# Side-chain substitutions in a minibinder against DMP19

## The starting interface

The starting design was a helical minibinder of 64 residues, modelled with its first two helices against a bacterial protein containing the C-terminal domain of the DNA mimic DMP19.

Target sequence: MKTIKENLTVEAIKEMGEEIDLYRLVDPMWWTVNIYGTYEEYLKSADGFTLEQRYLLAIQWYEAEVNNGGHHQFFSNSTGIVWKDALEGFKLFGIDDLYNNLLEVVEFFGGSISFDRDRRCDILSETEEKDEKAFYDFLDKHDRFYYNHEEFDDKLTAYIKNNPEKFVFIGSYETDDD

Starting binder sequence: MTPEEREKLRKKFFNKFKPRVKYLYLVTGRIDKVIELVERLGKMEGFTDEEIEILIELAKEMLS

Co-folded model of the target and the binder:
């Protein structure tokens, strides 16, 4: 357990220049926000952050899971609890292609995905059982779209540069990482 | 490659992609997944094969 002191002011974010240090912006949230309990617990653990910060975090979890095991893994793991914030985050940050890609996956699973992990896993299994080939072909297509997307980082950086007050963090947080 | 060229490469890639690399490793504990990610991102961003080999070394150093 290590305590990190951070001073991400508007001025500090502006001083980063063209290349935003996303790691500094995300890390306080990554170690503070709880995705392993109920949706209510998730929201309570995020109370100290802005909506934009919560969306940024949700997108980082989405990326970590999809880069490992695709959308199937994202929705079946505890990370699926952030699916709506990730979706709304893509929209808010103007990353419309990734918004549409994720929305299509959400609609494929019925359009309103449970925040309860067991129910998400049930829907994934039921959908797979209906047509296994169609299920994996659909997910593979949407995984590949994410893997090949180029404009995401530029649009996110532009949003942060235009809205630095939304990403301020002044305080301390604890991490397992030494 | 010179130390200066190596540092410039590190900043160009990891200022942008450190969260993806770091958090993927935290989720998986697997260096082979990190290597795959760095290769994909490096090709997407137009880095040469030689530069990508160096980026992989840098990712391993960062995670050790």
């Amino acid at each position: 357990m290590k305590t990190i002191k951070e001073n991400l002011t508007v001025e500090a974010i502006k001083e980063m220049g063209e290349e935003i240090d996303l790691y500094r912006l995300v890390d306080p949230m990554w170690w503070t926000v709880n995705i392993y309990g109920t949706y209510e617990e998730y929201l309570k653990s995020a109370d100290g952050f802005t909506l934009e910060q919560r969306y940024l975090l949700a997108i980082q979890w989405y990326e970590a899971e999809v880069n490992n095991g695709g959308h199937h893994q994202f929705f079946s793991n505890s990370t699926g609890i952030v699916w709506k914030d990730a979706l709304e985050g893509f929209k808010l940050f103007g990353i419309d292609d990734l918004y549409n890609n994720l929305l299509e996956v959400v609609e494929f699973f019925g359009g309103s995905i449970s925040f309860d992990r067991d129910r998400r896993c049930d829907i994934l299994s039921e959908t797979e059982e209906k047509d296994e080939k169609a299920f994996y072909d659909f997910l593979d297509k949407h995984d590949r779209f994410y893997y090949n997307h180029e404009e995401f980082d530029d649009k996110l950086t532009a949003y942060i540069k235009n809205n630095p007050e939304k990403f301020v963090f002044i305080g301390s947080y604890e991490t397992d990482d030494d | 490659m010179t130390p200066e060229e190596r540092e410039k490469l590190r900043k160009k890639f990891f200022n942008k992609f450190k969260p993806r690399v770091k958090y993927l490793y935290l989720v998986t504990g697997r260096i082979d997944k990190v290597i795959e990610l760095v290769e994909r991102l490096g090709k997407m961003e137009g880095f040469t094969d030689e530069e990508i080999e160096i980026l992989i070394e840098l990712a391993k150093e960062m995670l050790s």

Helix 1 supplied most of the interface. Binder Y23, L26 and V27 lay on a largely aromatic surface that included target Y23, W30, W31 and W61, while binder R20 and K22 formed salt bridges with acidic residues. Binder L24 and T28, along with K33, L37 and R40 from helix 2, gathered around target N67 and N68.

All structures and effects described here were computed, and none was measured experimentally. Each round compared one substitution with the working design, the best variant up to that point.

## Helix 3 and the central contacts of helix 1

In round 1, L58M left computed binding about the same, and leucine was retained. Neither side chain made a lasting contact with the target from this helix 3 position.

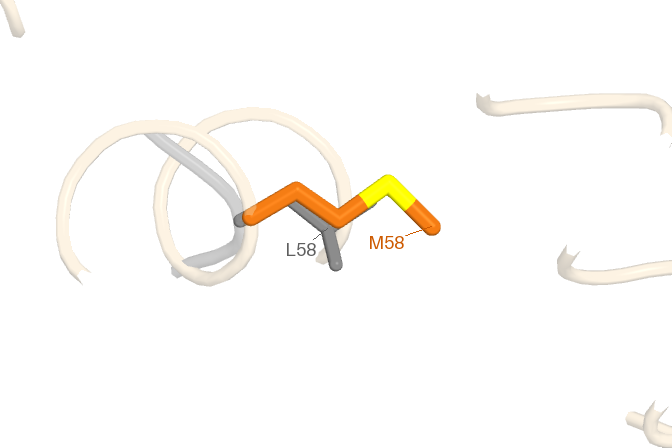
Binder L58M, with no target residue near enough to draw; close-ups show the old side chain in gray, the new one in orange and target residues in blue. In every panel, a dashed line is a polar contact in that particular model; the description keeps to bonds found in a majority of the models.

Round 2 tested L24Q, and computed binding went down. Leucine had rested against target N67 and N68. The more polar glutamine kept only the N67 contact, and binder K33 lost its hydrogen bonds to target N68. Leucine, which was kept, may have helped seat both helices on this patch.

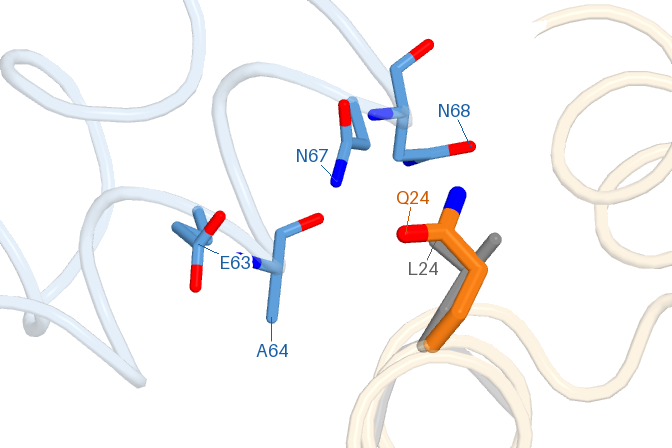
Binder L24Q beside target E63, A64, N67 and N68.

With F17I in round 3, computed binding went up, and the substitution entered the working design. Phenylalanine had only grazed target D153, and isoleucine made no persistent target contact, although binder Y23 gained packing against target Q60. The benefit may have been indirect, through the seating of helix 1, but the contacts did not establish a cause.

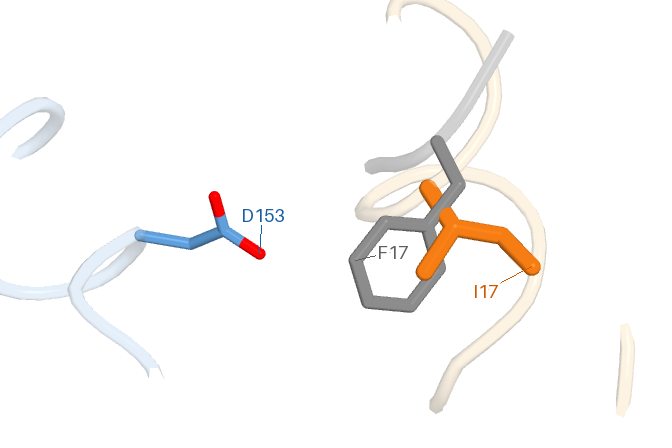
Binder F17I near target D153.

Round 4 introduced L26K, which sent computed binding sharply down and was discarded. Leucine had lain against target W30 and W31, whereas the lysine variant could not be placed reliably on the target. The tryptophan rings probably suited a nonpolar partner better than a charged group that is costly to remove from water.

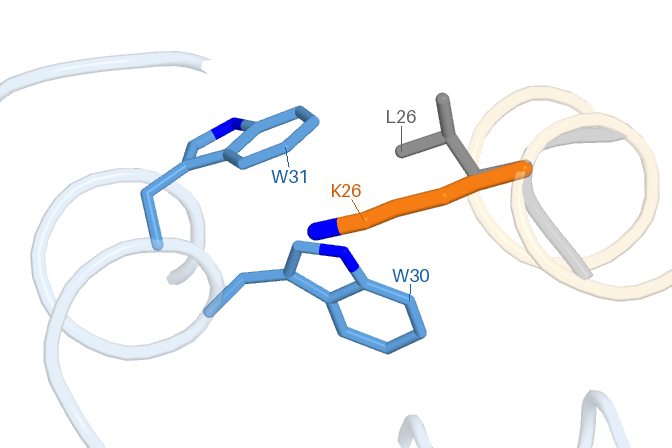
Binder L26K with target W30 and W31, the variant superimposed on the earlier design's pose.

T28S raised computed binding in round 5 and was carried forward. Threonine had packed against target N68, which serine, smaller by a methyl group, only brushed. Binder V27 now reached N68, and binder K16 and R20 gained salt bridges to target D154 and E151, respectively, while binder Y23 lost its contact with target Q60. Less bulk at this end may have let helix 1 settle differently.

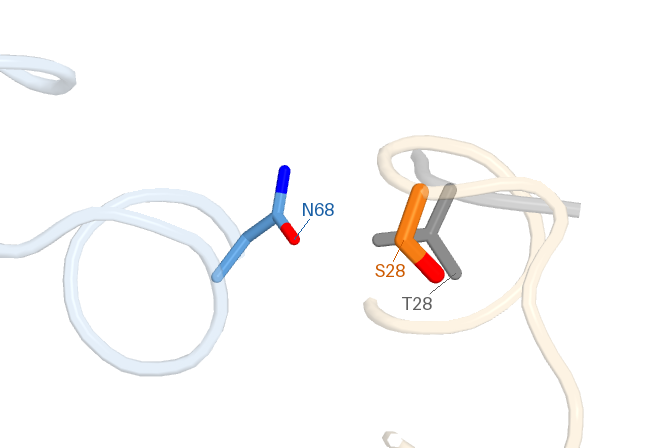
Binder T28S next to target N68.

## Helix 2 and the charged contacts

After M44N in round 6, computed binding was essentially unchanged, so methionine stayed. Its packing against target N148 gave way to a hydrogen bond from asparagine to the backbone of target Y147, suggesting an even trade at this helix 2 site.

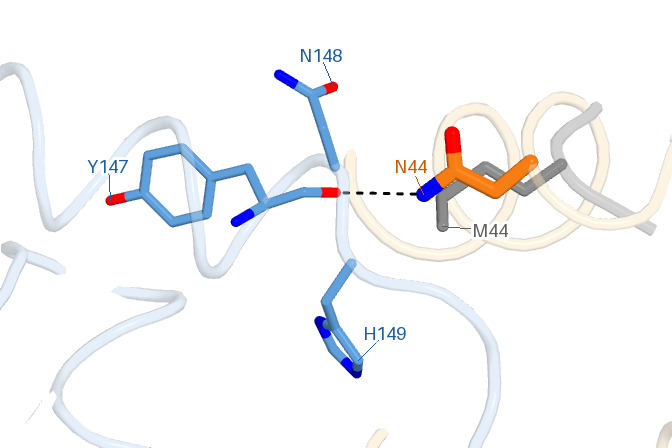
Binder M44N with target Y147, N148 and H149.

In round 7, K22Y brought computed binding down steeply and was not adopted. The helix 1 lysine had lain along target Y23 and formed a salt bridge with target D177. Tyrosine held no stable contact, and the binder took a different pose. Lysine appeared to suit the site by offering both a hydrocarbon stem for the ring and a positive tip for the carboxylate.

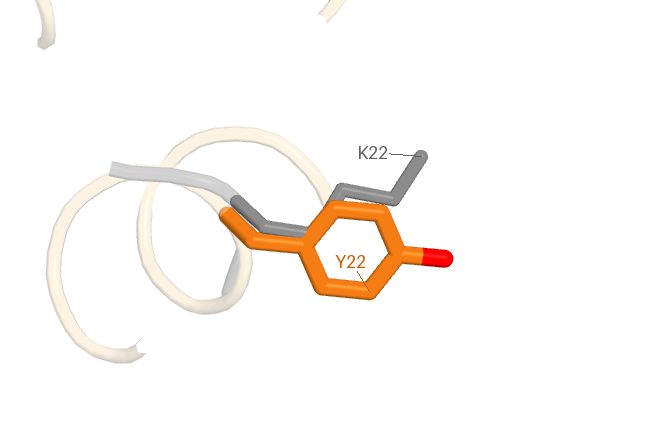
Binder K22Y, with the old binder superimposed on the new pose and no target residue near enough to draw.

Round 8 tried L41Y, and computed binding held level. On helix 2, leucine had skimmed target E151, while tyrosine made similarly faint contact with target E63, Y146 and H149. Binder R20 lost its salt bridge to E151. The larger ring evidently found no firm packing, and leucine remained.

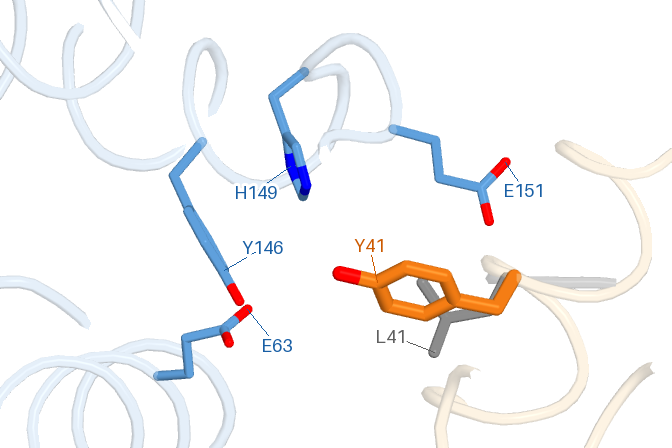
Binder L41Y among target E63, Y146, H149 and E151.

K16H, in round 9, produced a large drop in computed binding and was rejected. Lysine had packed against target D153 and paired with target D154, but the histidine variant had no dependable placement. Histidine is shorter and mostly uncharged at neutral pH, which probably made it a poor match for this acidic stretch.

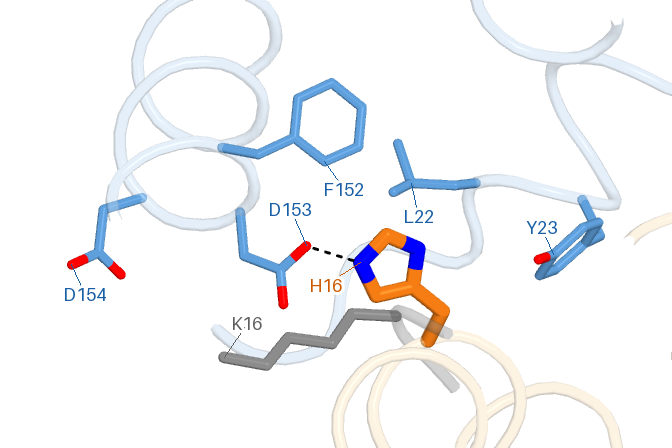
Binder K16H with target L22, Y23, F152, D153 and D154.

## The middle of helix 1

Round 10 made the substitution P19A, and computed binding rose. Alanine packed against target L22 and Y23 just as proline had, and binder K12 gained a contact with target E19. Proline cannot donate a backbone hydrogen bond and tends to bend helices, so a more regular helix 1 was a plausible explanation. Alanine joined the working design.

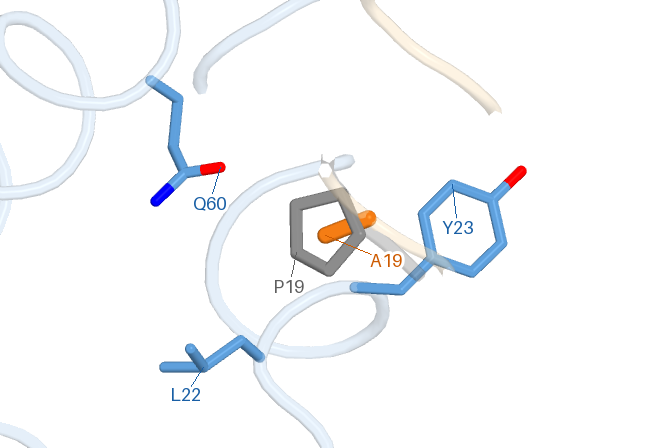
Binder P19A beside target L22, Y23 and Q60.

In round 11, R20K made little difference to computed binding, and arginine was kept. Lysine preserved the salt bridges to target E63 and D153 but lacked arginine's packing against E63 and its bridge to target E151. Positive charge seemed to matter more here than the shape of the group carrying it.

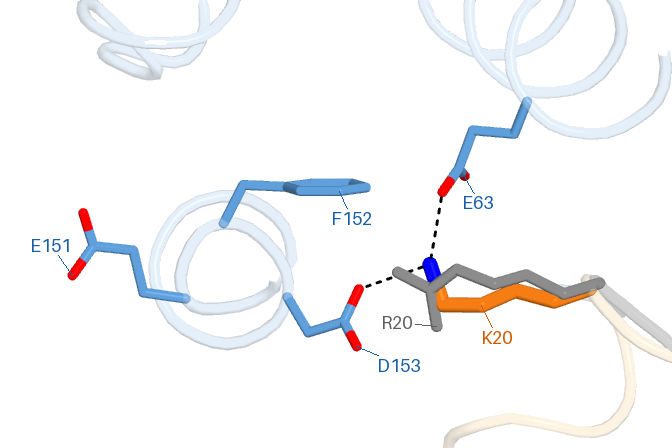
Binder R20K among target E63, E151, F152 and D153.

Binder Y23L lowered computed binding in round 12 and was set aside. The tyrosine had packed against target Y23, V26 and W30 while hydrogen bonding to the side chain and backbone of target D27. Leucine contacted target Y23, W30 and Q60 but had no hydroxyl for those bonds. Binder K12 and K18 also lost their packing, and binder K22 its bridge to target D177, suggesting that the tyrosine helped position the helix.

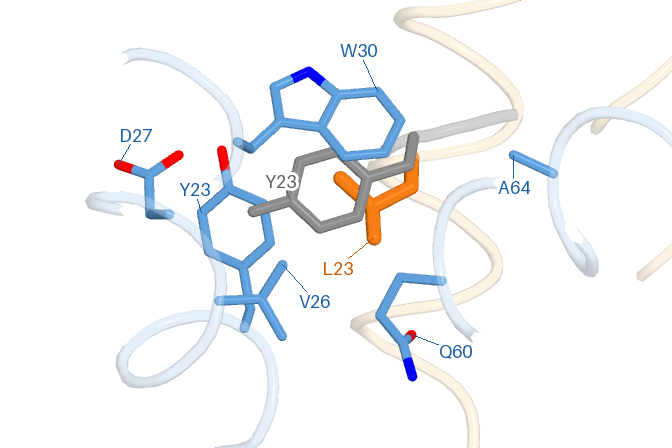
Binder Y23L with target Y23, V26, D27, W30, Q60 and A64.

When round 13 introduced L24N, computed binding went down, and leucine again stayed. Its packing against target N67 and N68 was replaced by glancing contact with those residues and target A64. New contacts from binder K16, V27 and L37 to target E151, E65 and N67, respectively, did not compensate. Together with L24Q, this implied a preference for nonpolar packing over an amide, despite the polar neighbours.

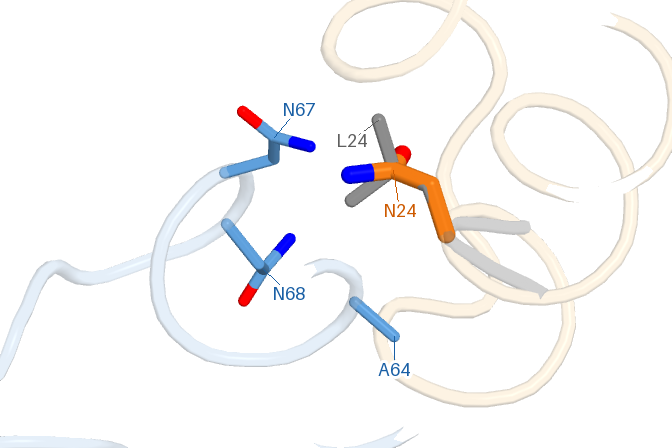
Binder L24N beside target A64, N67 and N68.

In round 14, binder Y23M drove computed binding far down, and tyrosine was retained. Methionine preserved packing against target Y23, V26 and W30 but lost the hydrogen bonds to target D27. Binder K18 lost contact with target Y23 and binder K22 its bridge to target D177, although binder K16 gained packing against target E151. Both replacements suggested that hydrophobic contact alone could not stand in for tyrosine, but the contacts did not explain why methionine fared worse than leucine.

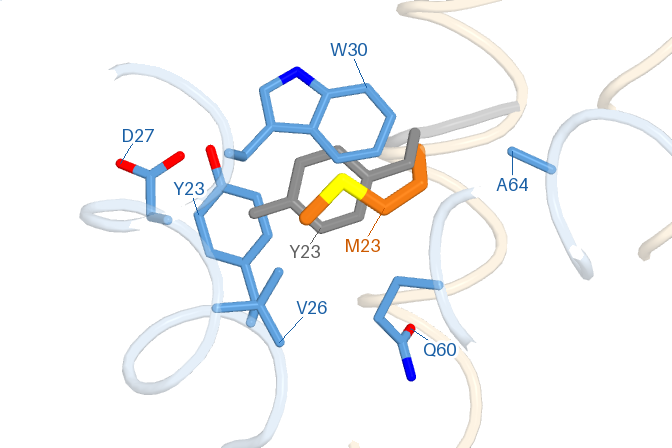
Binder Y23M with target Y23, V26, D27, W30, Q60 and A64.

A19N left computed binding roughly where it was in round 15, so alanine remained. Asparagine kept the packing against target L22 and Y23 and added a hydrogen bond to target Q60. Binder Y23 gained packing against target D27 and Q60, as did binder S28 against target N68. The cost of burying an amide, or asparagine's weaker helix preference, may have offset these additions.

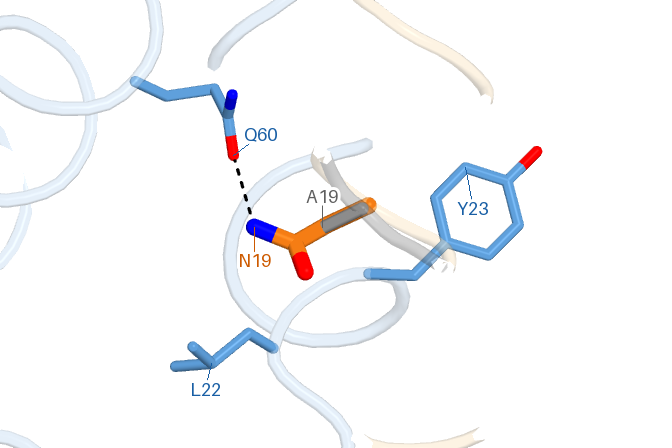
Binder A19N beside target L22, Y23 and Q60.

## The interface as a whole

The best design carried F17I/P19A/T28S. Its computed binding was far above that of the start, and its interface was predicted with confidence.

Final binder sequence: MTPEEREKLRKKFFNKIKARVKYLYLVSGRIDKVIELVERLGKMEGFTDEEIEILIELAKEMLS

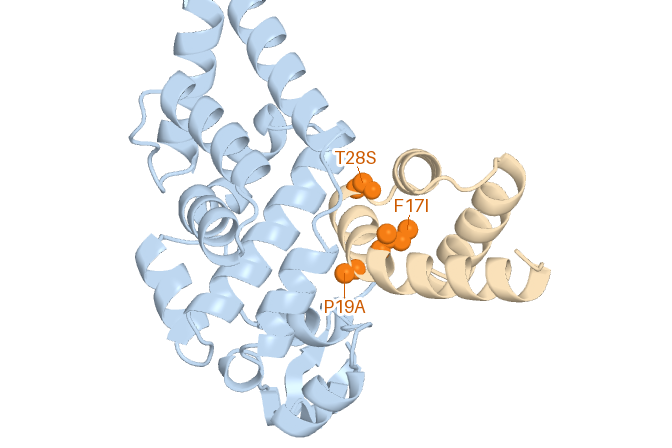
The final complex, with the target in pale blue, the binder in pale orange and the side chains changed by F17I/P19A/T28S as orange spheres.

The predictions favored an interface carried by binder helix 1, with tyrosine at position 23 to pack near target W30 and hydrogen bond to target D27. Around it they favored leucine at 24 against target N67 and N68, and leucine at 26 against target W30 and W31. The target's acidic residues were best matched by lysine at binder positions 16 and 22 and by either arginine or lysine at 20. Binder K18, V27, K33 and R40 also made contacts but were not varied.

In supporting roles, the predictions preferred isoleucine to phenylalanine at binder position 17, alanine or asparagine to proline at 19, and serine to threonine at 28. They were indifferent to the substitutions tried at 41, 44 and 58. They argued against amides at 24, lysine at 26, aliphatic replacements for the tyrosine at 23, and giving up the positive charge at 16 or 22 for a ring.